# Design review: a minibinder against a bacterial acyl-CoA thioester hydrolase

Target, a bacterial acyl-CoA thioester hydrolase: MSSISTPAAPATSPAASATPSPVPGRADYPHFLAIPTRWMDNDVYGHVNNVVYYSYFDTVINEHLIREGGLDIHDGTVVGYCVESQCRYLAPLAFPETIDAGLRVAHLGKSSVRYEIALFRQGEEAPAALGSFVHVFVSRKEIKPTTIPPGIRACLERLRR

Starting binder: NEDEELLEIARSILERLIEDGFGDFEFSAQSAQQFYYSISRYLSAEEALRIVIYVAQLKRERQ

Modelled complex:
Amino acid sequence: MSSISTPAAPATSPAASATPSPVPGRADYPHFLAIPTRWMDNDVYGHVNNVVYYSYFDTVINEHLIREGGLDIHDGTVVGYCVESQCRYLAPLAFPETIDAGLRVAHLGKSSVRYEIALFRQGEEAPAALGSFVHVFVSRKEIKPTTIPPGIRACLERLRR
Amino acid sequence: NEDEELLEIARSILERLIEDGFGDFEFSAQSAQQFYYSISRYLSAEEALRIVIYVAQLKRERQ
Repeated sequence: MSSISTPAAPATSPAASATPSPVPGRADYPHFLAIPTRWMDNDVYGHVNNVVYYSYFDTVINEHLIREGGLDIHDGTVVGYCVESQCRYLAPLAFPETIDAGLRVAHLGKSSVRYEIALFRQGEEAPAALGSFVHVFVSRKEIKPTTIPPGIRACLERLRR
Repeated sequence: NEDEELLEIARSILERLIEDGFGDFEFSAQSAQQFYYSISRYLSAEEALRIVIYVAQLKRERQ
């Protein structure tokens, strides 16, 4: 998460041990989806393969856009394109755990949105992973950036944190 | 022409991201792959790849 950093008063401390930004907790996310891991999510080493984490980001984002935002994946004229995704791995996940995927919106533009996701192992307060994901919304036929439709915008505004 | 149209698509996407405050987004290999998959559902593979390449080029040119 990029926070707006406000410069503190100039400090002359030579070894200021900056406190790192705290890892977000469950309360920092307004929306959650429970995602059961699957047998095939694990790699041969017994943990969810790193590439699979990105599928969990897609899942919680698109579930919300479809159910609450009115995204019409079959006949709609507007689609979201992923232009950036990142994952910070903090602890392993493994089948058969259930993931609580928390979703918030960090920045909302005219056509673009940055989501932040945290993946929590069910029953744990500390996240196992933190995701960042950017959509740009475009017209499906012309592939031209377009204003986020009102229904989608309203649901994204409710997720701003 | 077609090349010019694909370049304009890439330019419009990048310019809107910049206007929206995302000018510093990271266009890593992971991000480029995700972008390719997002757009290749609606375009030929060649068109999708060209757009991805053009976005990367235009972003480098701004540095």

Nothing was measured in the lab: every structure and outcome here is a computed prediction.

## 1. Q30H

With Q30H engineered into helix 2, the binder was predicted to be about as tight a partner as before. Histidine kept glutamine's contact with target Y54 and added a hydrogen bond to target S85, while binder R16 came near the like-charged target K110. The extra bond brought no net benefit, and the starting design remained the incumbent.

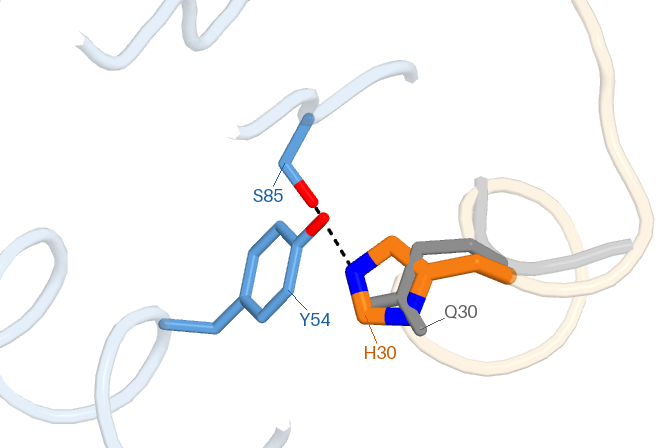
Q30H beside target Y54 and S85, with the old side chain gray, the new one orange and target residues blue. Each close-up shows one of several predicted models, with close polar atoms joined by dashes; the text counts only contacts that most of the models share.

## 2. I13W and F25L

The modelled interaction of the I13W, F25L variant lost much of the incumbent's strength. In helix 1, I13 had rested on target P145; tryptophan also reached target Y81, V83, V136 and V138 and hydrogen-bonded to the I143 backbone. In the loop, L25 touched target V83 as well as E84, but binder L17 lost V83. The bulky indole may have disturbed neighbouring packing, although neither substitution was tested alone.

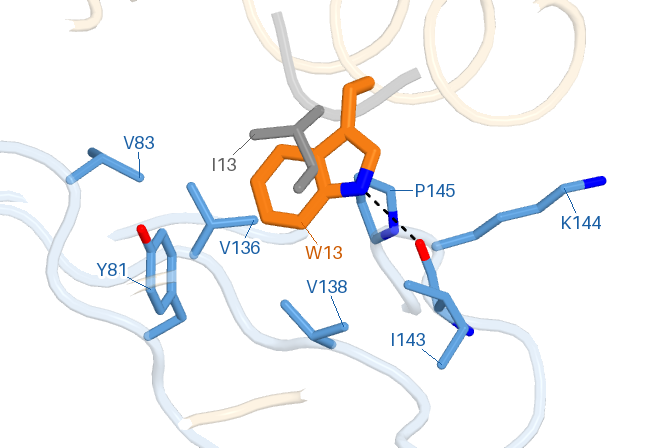
I13W among target Y81, V83, V136, V138, I143 and P145.

## 3. E26K and S28D

The loop substitutions E26K and S28D gave better predicted binding than the incumbent. K26 kept the backbone hydrogen bond to target E84 and now lay against E84 and Q86. Where S28 had lacked a stable partner, D28 hydrogen-bonded to target Q86, as did binder S31. Binder F25 shifted from target E84 to V83. Engaging the Q86 amide plausibly explained the gain, and both substitutions were carried forward in the new incumbent.

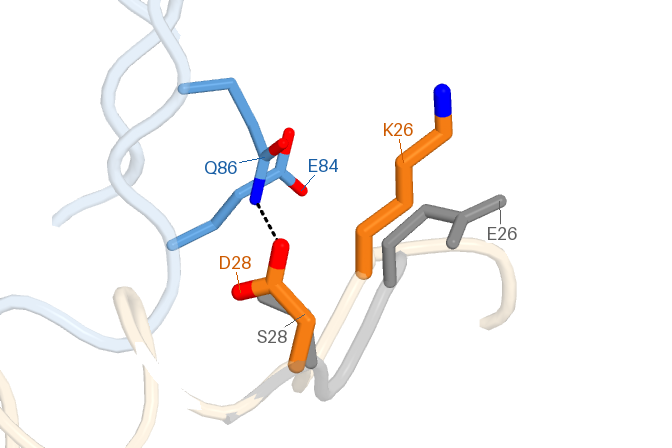
E26K and S28D with target E84 and Q86.

## 4. S38I

With S38I in place, predicted binding was far weaker than the incumbent's. This helix 2 serine had touched target Y81 and hydrogen-bonded to the C82 backbone; isoleucine kept only the Y81 contact. A small hydroxyl probably suited the target strand's polar backbone in a way that a branched hydrocarbon could not.

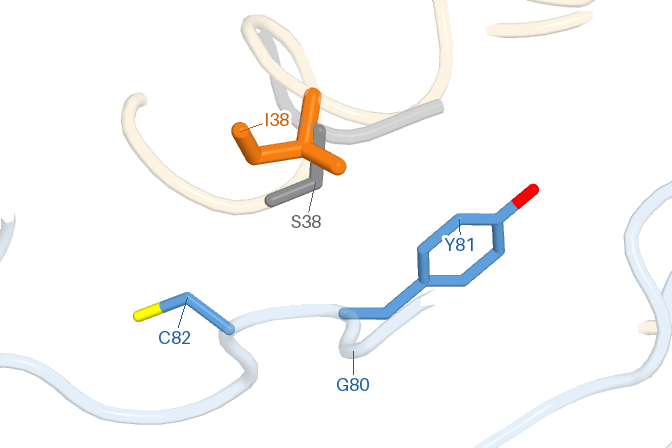
S38I beside target G80, Y81 and C82.

## 5. F25R and Y42V

Swapping in F25R and Y42V left a much weaker binder in the prediction. R25 traded packing on target V83 for a salt bridge to E84 and a hydrogen bond to S132, but sat near the target's positive R114. Binder K26 lost its hold on target E84 and Q86. In helix 2, Y42 had covered target V79, Y81 and R140, whereas valine only grazed Y81. Either site could have caused the loss.

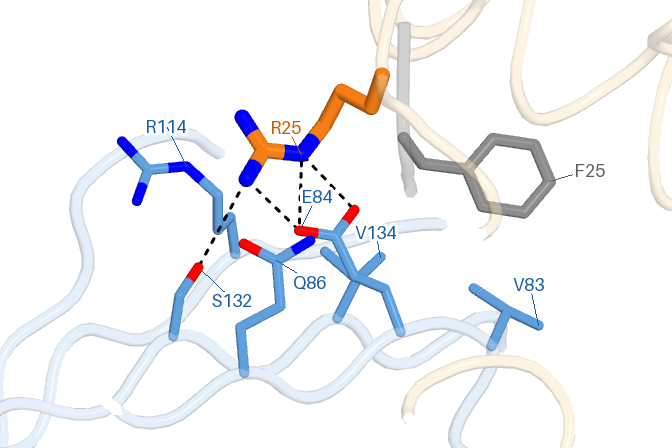
F25R with target V83, E84, Q86, R114 and S132.

## 6. D28S and Q30K

The D28S, Q30K variant had lower predicted affinity than the incumbent. K30 lay against target Y54 as glutamine had, while the hydrogen bonds from binder D28 and S31 to target Q86 both disappeared. That pointed to the return of serine as the likelier cause, without excluding a cost from lysine.

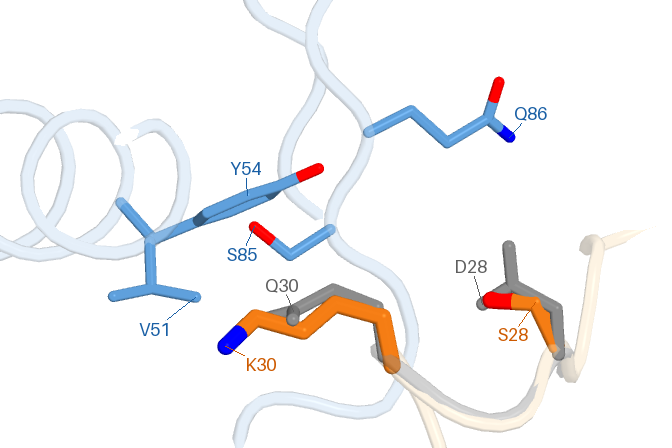
Q30K and D28S with target V51, Y54, S85 and Q86.

## 7. F27Y and Y42M

Built with F27Y and Y42M, the binder was expected to hold the target about as tightly as the incumbent, which stayed. Either ring at loop position 27 only brushed target V83. M42 kept contact with target R140 but gave up V79 and Y81, suggesting that the tyrosine ring at 42 was dispensable.

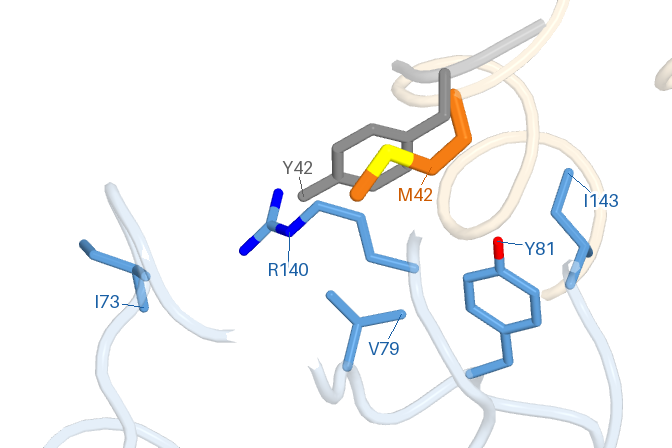
Y42M near target V79, Y81, R140 and I143.

## 8. S12G

The S12G variant kept roughly the incumbent's computed binding strength and was not adopted. Serine in helix 1 had leaned on target P145, which glycine scarcely reached. That contact apparently contributed little.

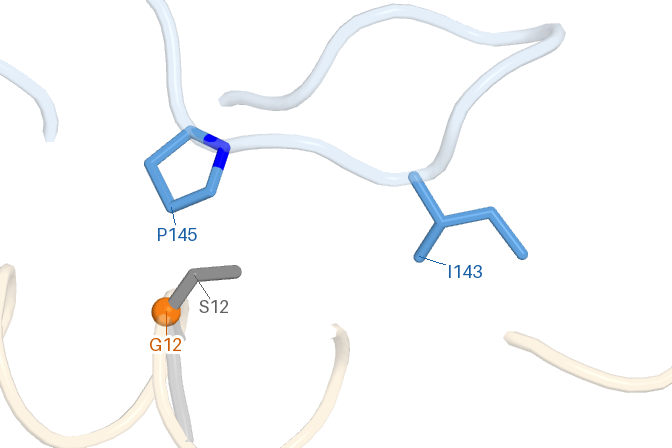
S12G beside target I143 and P145.

## 9. D20E and S38L

Against the incumbent, D20E with S38L was predicted to bind far worse. E20 preserved aspartate's hydrogen bonds to the backbone of target K110, S111 and S112, and binder D24 gained a salt bridge to target R114. L38 touched target Y81 and C82 but lost the C82 backbone hydrogen bond. The resemblance to S38I implicated leucine, though the longer acid at 20 may also have carried a cost.

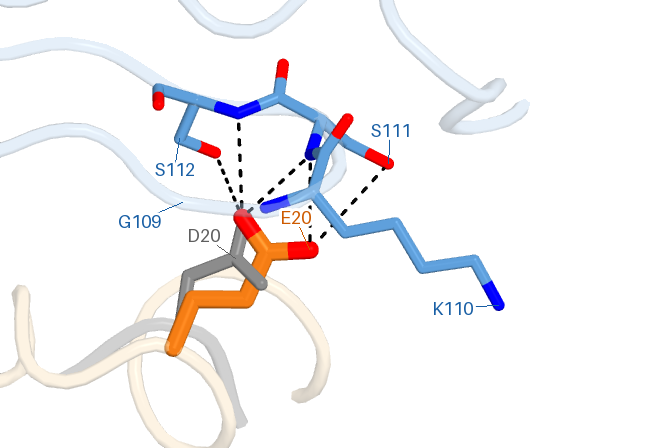
D20E with target G109, K110, S111 and S112.

## 10. R16L

With R16L in helix 1, modelled binding was weaker than for the incumbent. Leucine still lay against target S111 and P145 but could not make arginine's hydrogen bond to S111. A purely nonpolar side chain may have been a poor neighbour for this polar target loop.

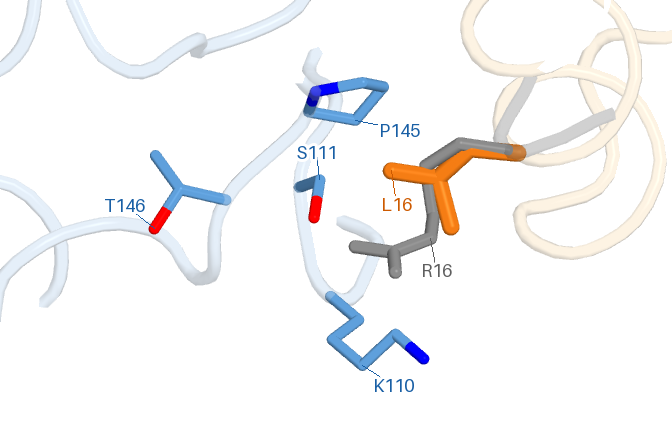
R16L near target K110, S111, P145 and T146.

## 11. D20Y and F25N

Introducing D20Y and F25N produced a far weaker predicted binder. The variant could not be placed reliably on the target, so its contacts were unknown. It lacked both the carboxylate that had bonded to target K110, S111 and S112 and the ring that had covered target V83; either absence could have mattered.

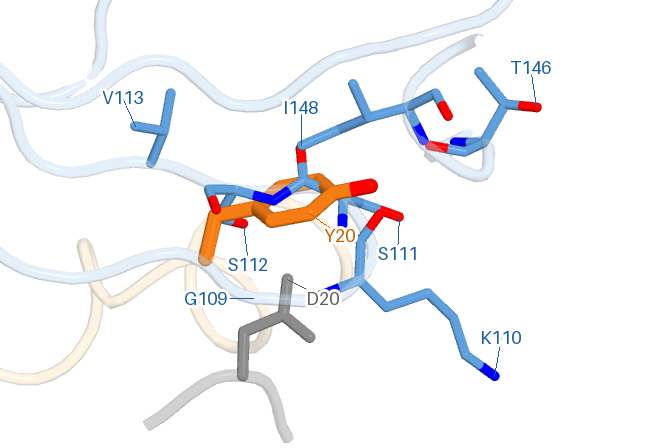
D20Y, laid onto the incumbent's pose, with target G109, K110, S111 and S112.

## 12. L17S

Computed affinity for the L17S variant was far lower than for the incumbent. Leucine had reached from helix 1 to target V83, whereas serine only skimmed target S112 and V136. In the binder loop, F25 gained contact with target E84 while K26 lost its packing there. The small polar residue probably left a hydrophobic patch underfilled.

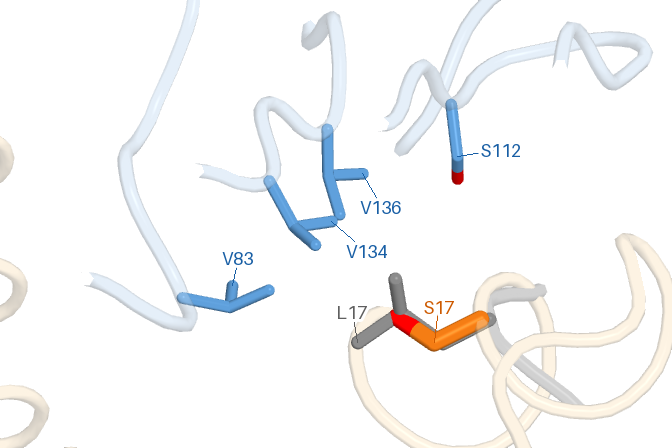
L17S among target V83, S112, V134 and V136.

## 13. R16Q

Given R16Q, the binder was predicted to be an essentially unchanged partner, and the incumbent stayed. Like leucine, glutamine touched target S111 and P145 without the S111 hydrogen bond. Losing that bond therefore seemed insufficient to explain R16L; a preference for a polar side chain fitted both results.

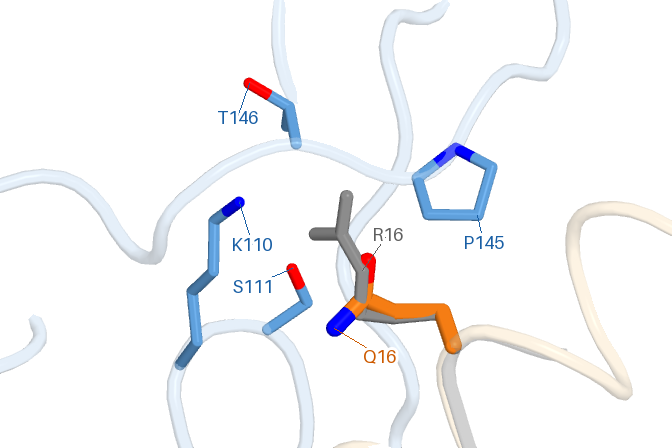
R16Q near target K110, S111, P145 and T146.

## 14. L17K

The L17K variant's modelled interaction fell far short of the incumbent's. Lysine kept contact with target V83 and added a salt bridge to E84. However, binder K26 lost its backbone bond to target E84, and both K26 and D28 let go of target Q86. A charge in this hydrophobic position appeared to unsettle the binder loop.

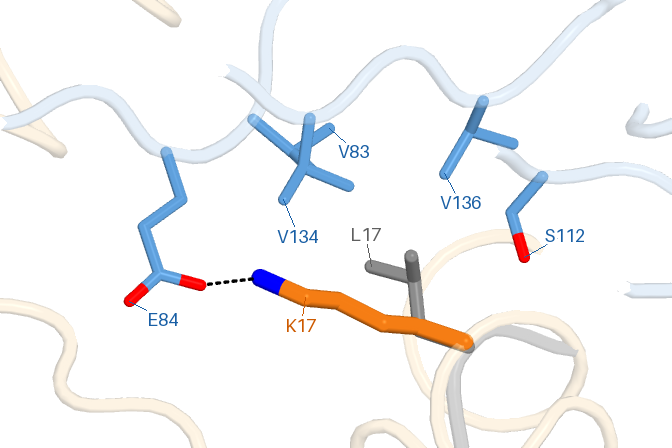
L17K with target V83, E84, S112, V134 and V136.

## 15. Y42D

Compared with the incumbent, Y42D was predicted to bind better. Tyrosine had simply rested against target V79, Y81 and R140. Aspartate formed a salt bridge with R140, hydrogen-bonded to Y81 and touched target I143, which binder I39 now also reached. Complementing the arginine's charge seemed worth more than aromatic packing, and this variant became the incumbent.

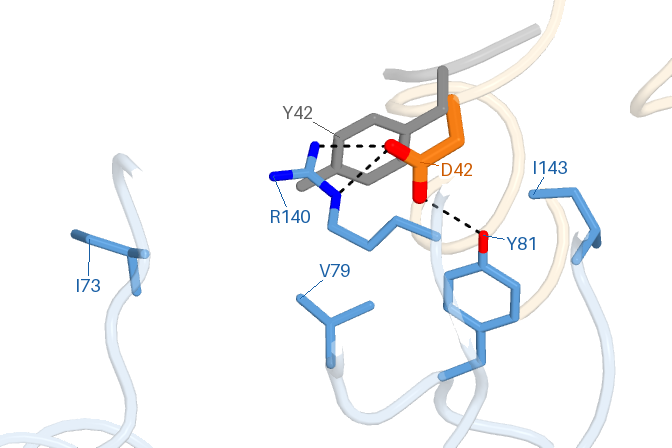
Y42D with target V79, Y81, R140 and I143.

## 16. L17V and D42L

With L17V and D42L in place, predicted binding was far weaker than for the new incumbent. The shorter V17 met target V136 instead of V83, and binder F22 lost target V134. L42 lay against target Y81, R140 and I143 without aspartate's salt bridge or hydrogen bond. Both substitutions plausibly hurt, but their shares could not be separated.

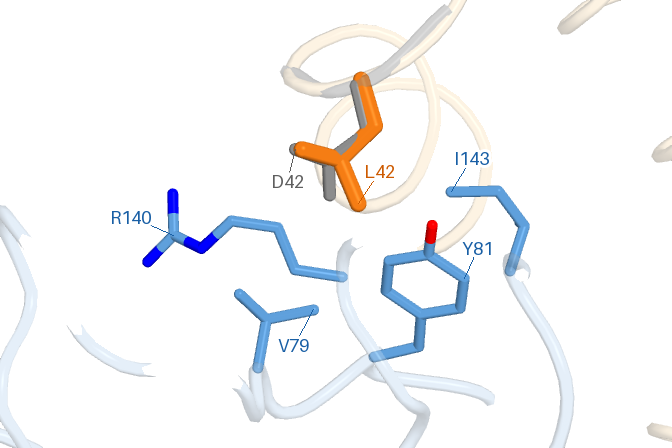
D42L with target V79, Y81, R140 and I143.

## The final design

The best design carried E26K, S28D and Y42D. It was predicted to bind far better than the start, with a confidently modelled interface.

Final binder: NEDEELLEIARSILERLIEDGFGDFKFDAQSAQQFYYSISRDLSAEEALRIVIYVAQLKRERQ

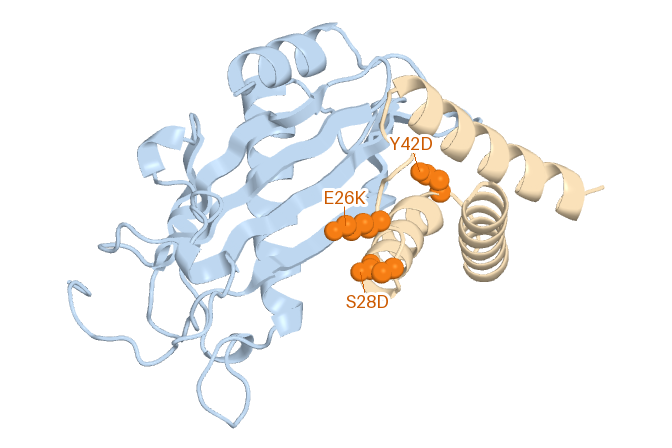
The final complex, with the target pale blue, the binder pale orange, and the E26K, S28D and Y42D side chains as orange spheres.

## What this target wants from a binder

The predictions favored a binder that followed the target strand from Y81 to Q86. Leucine at binder 17 suited target V83, and serine at 38 suited the target C82 backbone; every single substitution at these positions was very costly. K26 and D28, favored as a pair, engaged target E84 and Q86. Beyond that strand, aspartate at 42 complemented target R140, and position 16 preferred polar arginine or glutamine to leucine.

Binder D20 held the target's K110 to S112 backbone and F25 covered target V83, but neither was changed alone. The aromatic binder residues F22 and F35 made broad contacts and were never varied. Positions 12, 27 and 30 each tolerated a substitution.

The predictions argued against bulky hydrocarbons at 38 and small polar or positively charged residues at 17. They also warned against accepting extra packing or a new salt bridge when established contacts were lost in exchange.